The surface this nanobody covers is helical, a patch of hydrophobic side chains bordered by polar and charged ones. It belongs to a chorismate mutase domain-containing protein from Rhizobium, and the sequence here may be just one domain of that protein.

Target: MGAIETELEMVERHVCRGEFIIAEQRSRIEQLSQQSFPIGEAEDLLRLFLEIQRQHVAHRDRLIRKSRS

Starting nanobody: EVQLVESGGGLVQPGGSLRLSCAASGRIFDIIAPAWFRQAPGQEREFVAGIEWDGIITLYADSVRGRFTNSRDNSKNTLYLQMNSLRAEDTAVYYCAATDWDFLGWKYMEELYFYWGQGTLVTVSS

A model of the two together, with the target as the first chain:
């Protein structure tokens, strides 16, 4: 059993992880482009990662708004 | 920095059984939704079995439901796949996979698993 974290701490961890995942995917796309390889599949995957990240960010923002009242 | 190592593959006759193990090490506290995938020669990699993010529900590909049992031992950071009633079409390299990013109900797409073992070969032949 891992350490207990709050819901906000958990969501912030996933936002941070998502930033790293997205940055790595952008780097892969640039490398493929520099080597003149197709990038369409890598761009589709980036779009998926961005959608997942948007949901994590929205969740974090909802939790932050709830704590301000 | 998660490392996964599979073991337990081998040659078995149709109708036989094998148990695969996947030992996890490194930063394992963040691992969610561990899964087994397999790839037969000349085929795309396919999902076999996975544990949901809540750790309670195990999902299976239709082709293995009722024959395979996925389980985990958290004290040993080990995932197991018990394979019973094996058939020739189960011949494949079996991969343990894991993610540390909650993919929010997206299904078992291999692109969402960021950590992979080297694979263990299972051959089902008479």
């Amino acid at each position: 059993m891992g350490a207990i974290e709050t819901e906000l701490e958990m969501v912030e961890r996933h936002v941070c992880r998502g930033e790293f995942i997205i940055a790595e995917q952008r780097s892969r796309i640039e490398q493929l482009s520099q080597q003149s390889f197709p990038i369409g599949e890598a761009e589709d995957l980036l779009r998926l990662f961005l959608e997942i990240q948007r949901q994590h960010v929205a969740h974090r923002d909802r939790l932050i708004r709830k704590s301000r009242s | 920095e998660v490392q996964l190592v599979e073991s337990g593959g081998g040659l078995v006759q149709p109708g036989g059984s094998l148990r695969l193990s996947c030992a996890a090490s490194g930063r394992i506290f963040d691992i969610i939704a561990p899964a087994w995938f397999r790839q037969a020669p000349g085929q795309e990699r396919e999902f076999v079995a996975g544990i949901e993010w809540d750790g309670i529900i195990t999902l299976y590909a239709d082709s293995v439901r009722g024959r395979f049992t996925n389980s985990r031992d958290n004290s040993k950071n080990t995932l197991y796949l018990q394979m019973n009633s094996l058939r020739a079409e189960d011949t494949a390299v079996y991969y343990c996979a894991a993610t540390d990013w909650d993919f929010l109900g997206w299904k078992y797409m291999e692109e969402l698993y960021f950590y992979w073992g080297q694979g263990t070969l299972v051959t089902v032949s008479s």

Residues are numbered sequentially along each chain, with no antibody numbering scheme. At the start, nearly all contact comes from the binder's CDR3 loop, which lies across target residues H14, R17, G18 and I21 and a second stretch from L45 to H56. Each round makes one or two substitutions in the parent, the best design so far. Every structure and outcome below is a computed prediction, and none has been checked in the lab.

Q: What does F103L do in the binder's CDR3?

A: Predicted binding is stronger, and this variant becomes the parent. The phenylalanine only grazes target I52, and so does the leucine. A smaller hydrophobic side chain may sit more comfortably at this edge of the interface, but the contacts do not explain the gain.

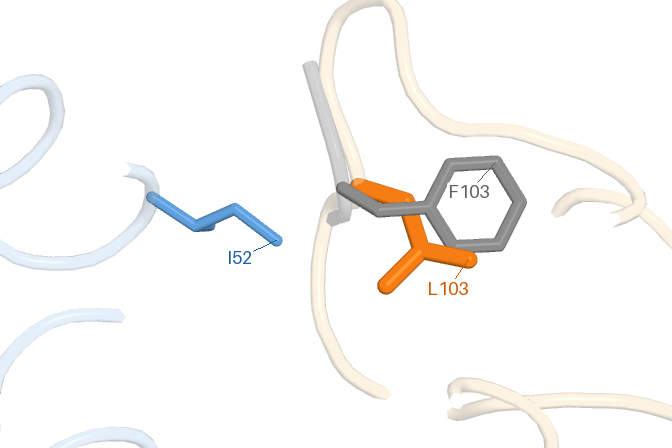
Binder F103L beside target I52, with the old side chain in gray, the new one in orange and target residues in blue. Dashes in these pictures mark polar contacts in a single prediction; the discussion ignores those that don't recur across predictions.

Q: How does D102H, one step back along the loop, compare?

A: It is expected to reduce affinity, so the parent stays. Binder D102 hydrogen-bonds through its backbone to target H14 and H56 and rests against both. Histidine keeps those bonds but loses the close fit with H56. A ring may be harder to accommodate by these two histidines than a short carboxylate.

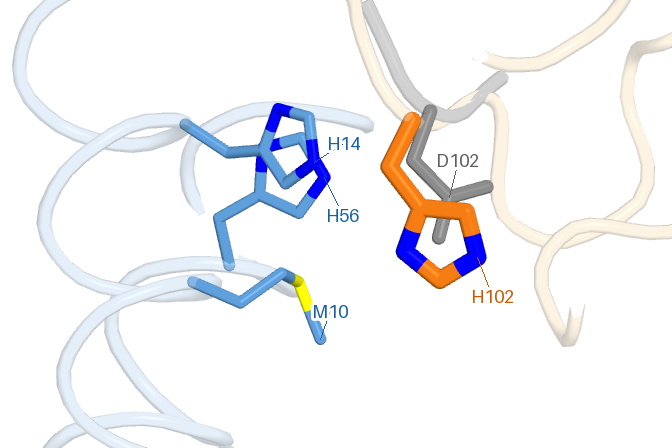
Binder D102H with target M10, H14 and H56.

Q: What happens when E111R reverses a charge in CDR3?

A: Predicted affinity increases, and R111 is carried forward. Like the glutamate, the arginine lies against target L45, but it also donates a hydrogen bond to the backbone of target E41. With E41 and D44 making this end of the site acidic, a positive side chain plausibly suits it better than a negative one.

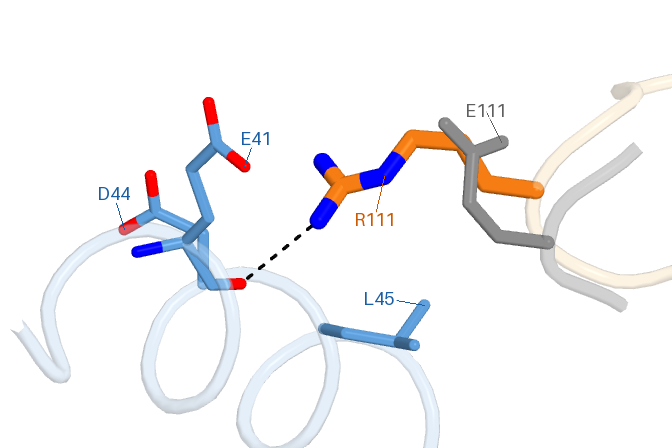
Binder E111R with target E41, D44 and L45.

Q: What about D100P, near the start of CDR3?

A: Predicted binding is much weaker, and the substitution is dropped. Binder D100 forms a salt bridge with target R17. Proline touches R17 and I21 but has no charge to offer. Its neighbors are affected too: binder W101 loses its packing against target H14, and D102 loses its backbone hydrogen bond to the same residue. The cost probably reflects both the missing charge and proline's constraint on the loop.

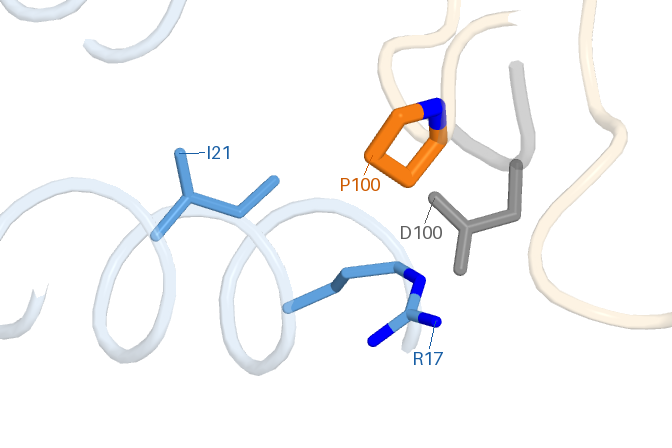
Binder D100P with target R17 and I21.

Q: How does the binder respond to I56G in CDR2 together with L103I in CDR3?

A: The pair is predicted to be advantageous, and both substitutions enter the parent. Binder position 56 has no lasting contact with the target as either isoleucine or glycine, and I103 brushes target I52 just as leucine did. The visible change is next door, where binder L104 now also leans on I52. A subtle adjustment of the loop could be responsible, but neither substitution can be credited alone.

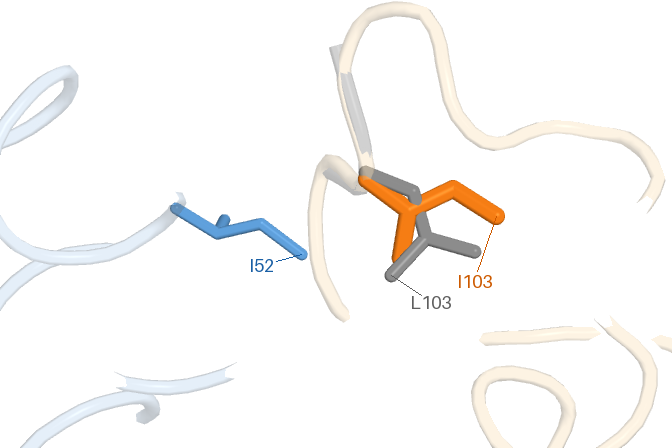
Binder L103I with target I52.

Q: What comes of combining W53F in CDR2 with R111F in CDR3?

A: Predicted affinity decreases sharply, and neither is kept. Binder position 53 makes no steady contact with the target before or after. In the current parent, R111 lies against target L45, though its hydrogen bond to E41 no longer shows. F111 meets target I21 instead, and the whole binder shifts. Binder L104 comes away from target I52, W106 from E51, and L112 from L48. The new aromatic ring may favor a different placement, although W53F could also be altering the loops indirectly.

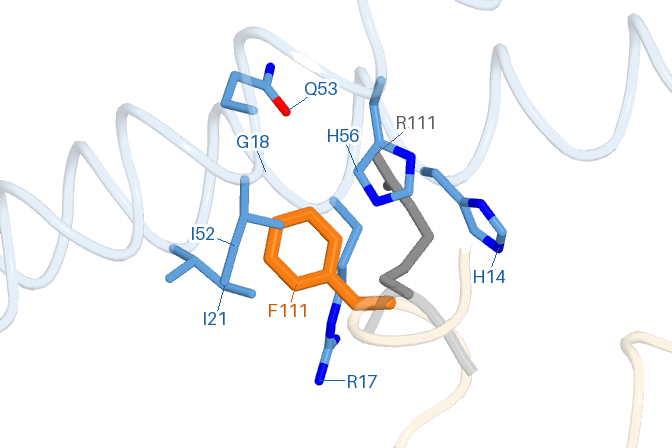
Binder R111F, with the parent laid onto the new pose, among target H14, R17, G18, I21, I52, Q53 and H56.

Q: Where does D102T leave the design?

A: It is predicted to weaken binding greatly, so D102 stays. Threonine makes only glancing contact with target H14 and H56, and the backbone hydrogen bonds to both disappear. The loop rearranges: binder W101 gains a hydrogen bond to H56 and I103 moves against Q55 and H56, while L104 loses I52, Q55 and H56. Threonine branches right beside the backbone, which may disfavor the loop shape that aspartate allows.

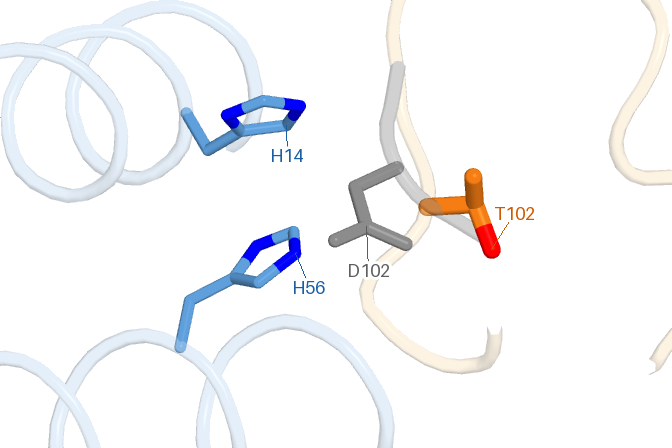
Binder D102T with target H14 and H56.

Q: What is the effect of W101L with L112T, both in CDR3?

A: Together they are predicted to be highly damaging, and the parent is unchanged. Binder W101 normally reaches across the site, touching target H14, R17, G18, I21, F49, I52, Q53 and H56 and hydrogen-bonding to the H14 backbone. Binder L112 covers target L48, F49 and I52. The variant cannot be placed reliably on the target, so its contacts are unknown. Both substitutions remove hydrophobic bulk, and this round cannot divide the loss between them.

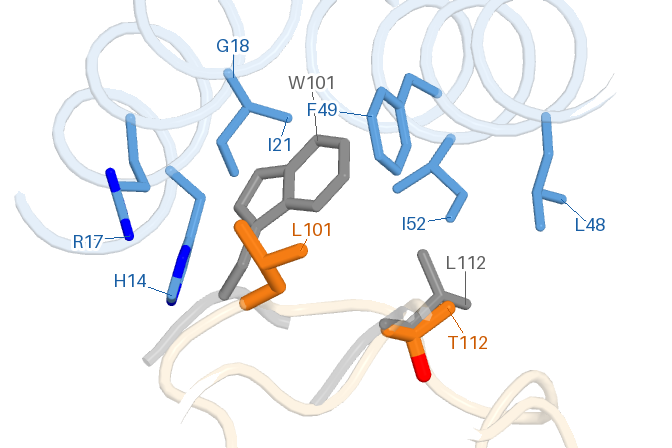
Binder W101L and L112T, laid onto the parent's pose, with target H14, R17, G18, I21, L48, F49 and I52.

Q: And D102N paired with R111E?

A: This combination is expected to reduce affinity and is set aside. Asparagine, nearly the same shape as aspartate, preserves the backbone bonds and packing with target H14 and H56. E111 still touches target L45, so the contacts offer no explanation. R111E undoes an earlier gain and returns a negative charge to an acidic neighborhood, making it a reasonable suspect. The effect of D102N alone remains unknown.

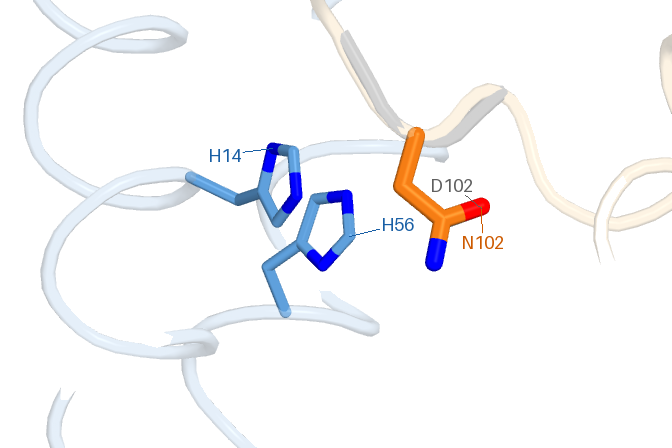
Binder D102N with target H14 and H56.

Q: How does W106L, in the middle of CDR3, fare?

A: Predicted binding is far weaker, and the tryptophan is retained. In the parent, binder W106 spreads over target L48, E51 and I52. With leucine there, the model finds no dependable arrangement of the complex. Leucine is hydrophobic too, so the likely missing ingredient is the broad, flat ring, which can cover side chains on successive turns of the helix.

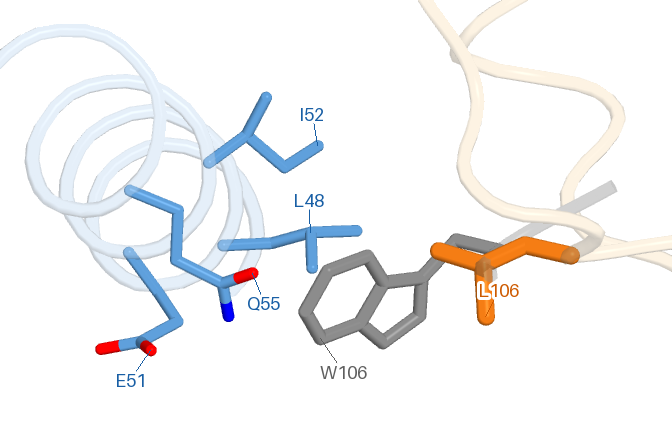
Binder W106L, laid onto the parent's pose, with target L48, E51, I52 and Q55.

Q: What follows from L104A in the same loop?

A: Predicted affinity decreases steeply, so L104 remains. The binder's leucine nestles against target I52, Q55 and H56, whereas alanine manages only a faint touch on Q55. A methyl group is apparently too short to fill this space.

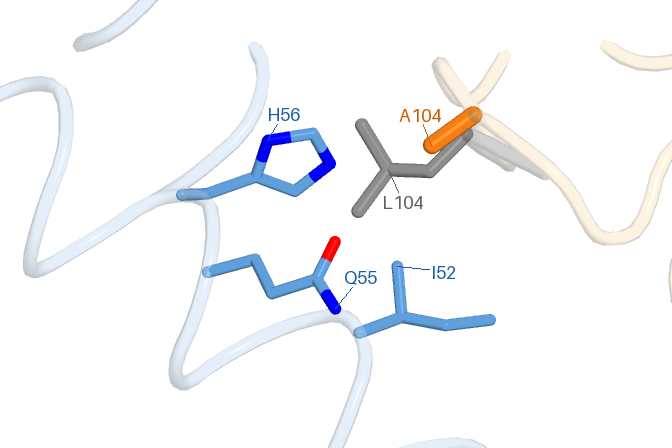
Binder L104A with target I52, Q55 and H56.

Q: What if D102G and I103F are made side by side?

A: They are predicted to weaken binding severely and are not adopted. The parent's D102 engages target H14 and H56 while I103 skims I52, but the variant's position on the target is too uncertain to read contacts from. Glycine may leave the loop too flexible, and phenylalanine restores a residue that did less well than leucine in the first round. Either or both could contribute.

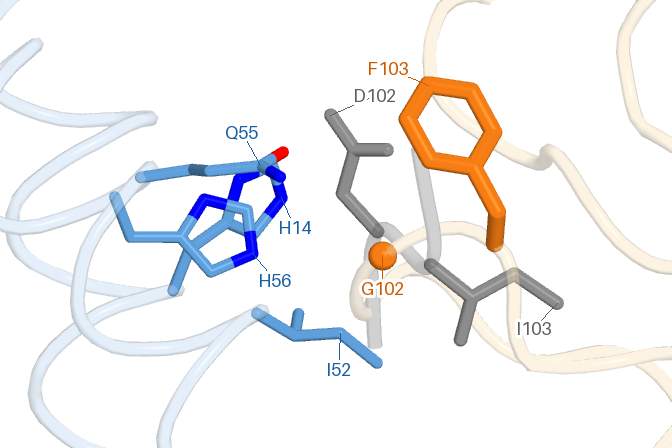
Binder D102G and I103F with target H14, I52, Q55 and H56.

Q: What does L112S do as a single substitution?

A: It is expected to reduce affinity greatly, and the parent stands. Binder L112 sits on the hydrophobic cluster of target L48, F49 and I52, and with serine no trustworthy binding pose emerges. A small hydroxyl side chain would be poor cover for that surface. Changing this position is therefore enough for a large predicted loss, even with W101 intact.

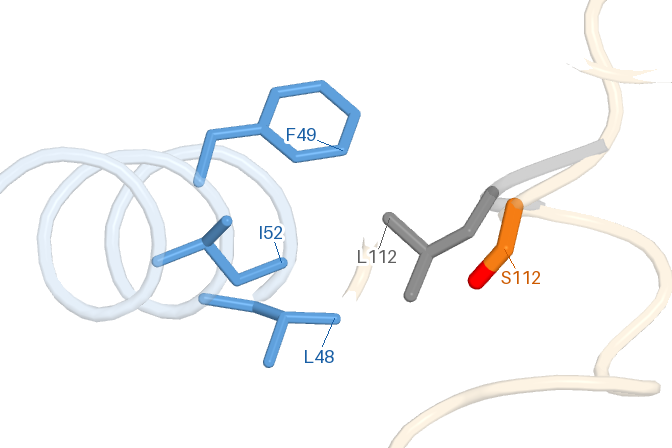
Binder L112S with target L48, F49 and I52.

Q: What does W101V do as a single substitution?

A: This is predicted to be very damaging, so W101 is kept. The model can no longer settle on where the binder sits. Valine is too short to span the distance from target H14 and I21 to F49 and H56, and it lacks the ring NH that lets tryptophan donate a hydrogen bond. Reach and bonding may both matter.

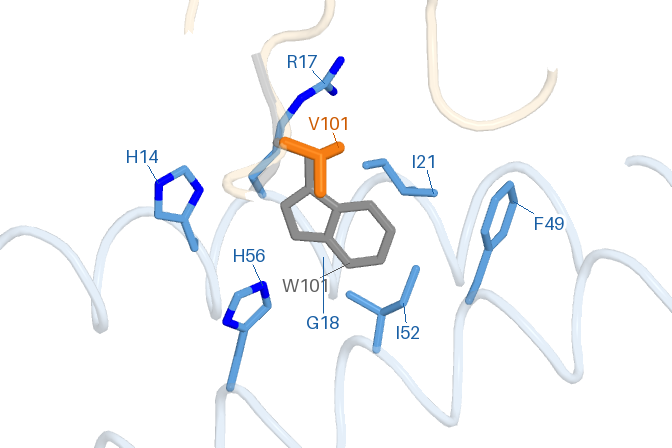
Binder W101V, laid onto the parent's pose, with target H14, R17, G18, I21, F49, I52 and H56.

Q: How does L112I, a swap between isomers, turn out?

A: Predicted binding is much weaker, and leucine stays. Isoleucine holds on to target L48 but loses F49 and I52, and binder W106 slips off target E51. New contacts appear without making up the difference: binder F29 with target M1, I103 with I52, and F114 with F49. Since size and hydrophobicity are essentially unchanged, shape is the likely cause. Leucine branches farther from the backbone, which seems to help it reach into the cluster.

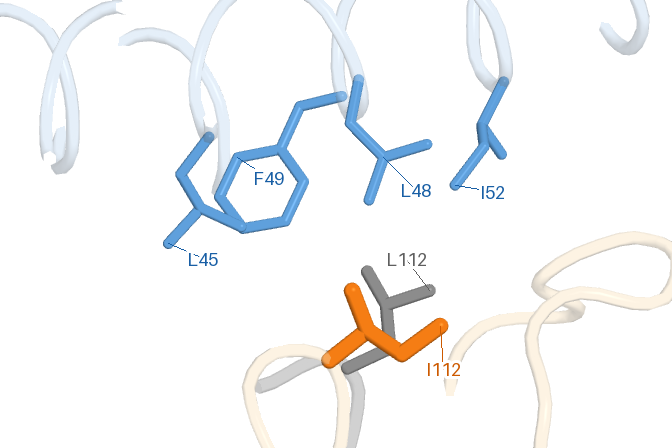
Binder L112I with target L45, L48, F49 and I52.

Q: What is the result of L104F?

A: Predicted affinity decreases, though less than with alanine, and L104 is retained. Phenylalanine meets the same target residues, I52, Q55 and H56, and binder I103 presses closer to I52. The contacts do not account for the loss. One possibility is that the ring fills the space but fits it less well than leucine.

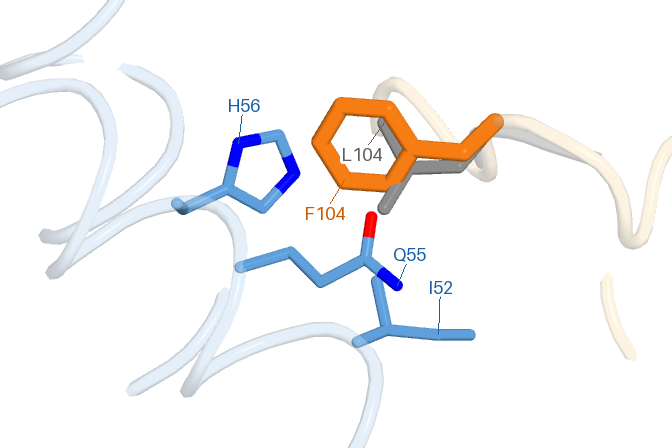
Binder L104F with target I52, Q55 and H56.

The best design overall is the parent established in round five, carrying I56G, F103I and E111R. Its predicted binding is much stronger than that of the starting nanobody, and its interface is modelled with confidence.

Final nanobody: EVQLVESGGGLVQPGGSLRLSCAASGRIFDIIAPAWFRQAPGQEREFVAGIEWDGGITLYADSVRGRFTNSRDNSKNTLYLQMNSLRAEDTAVYYCAATDWDILGWKYMERLYFYWGQGTLVTVSS

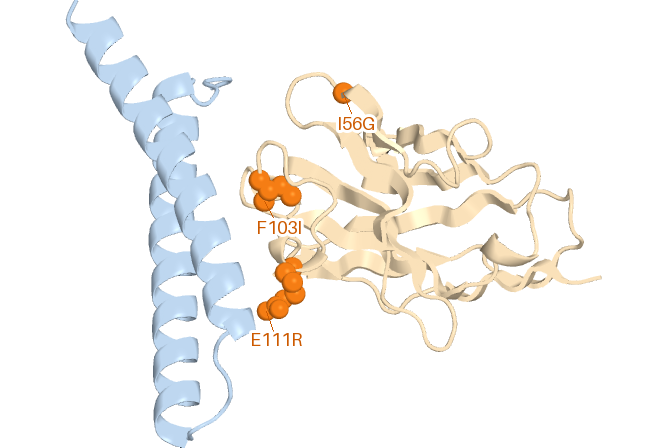
The final complex, with the target in pale blue, the binder in pale orange and the side chains that differ from the start as orange spheres.

For this target, the predictions favor a CDR3 that fits closely around the hydrophobic surface of I21, L48, F49 and I52. On the binder, that means tryptophan at 101 to bridge the site and bond to the target's H14 backbone, tryptophan at 106 to cover L48, E51 and I52, and leucine at both 104 and 112. Binder F114 also touches target I21, but is never varied.

Around that core, the predictions favor aspartate at binder position 100 to pair with target R17, aspartate at 102 beside H14 and H56, and arginine over glutamate at 111, near the acidic end of the site. Position 103 has little direct contact, and the better designs carry leucine or isoleucine there. The changes to avoid are shrinking either tryptophan or either interface leucine, putting proline at 100, and putting threonine or histidine at 102. Hydrophobicity alone is not enough either, since isoleucine at 112 and phenylalanine at 104 both lower predicted affinity.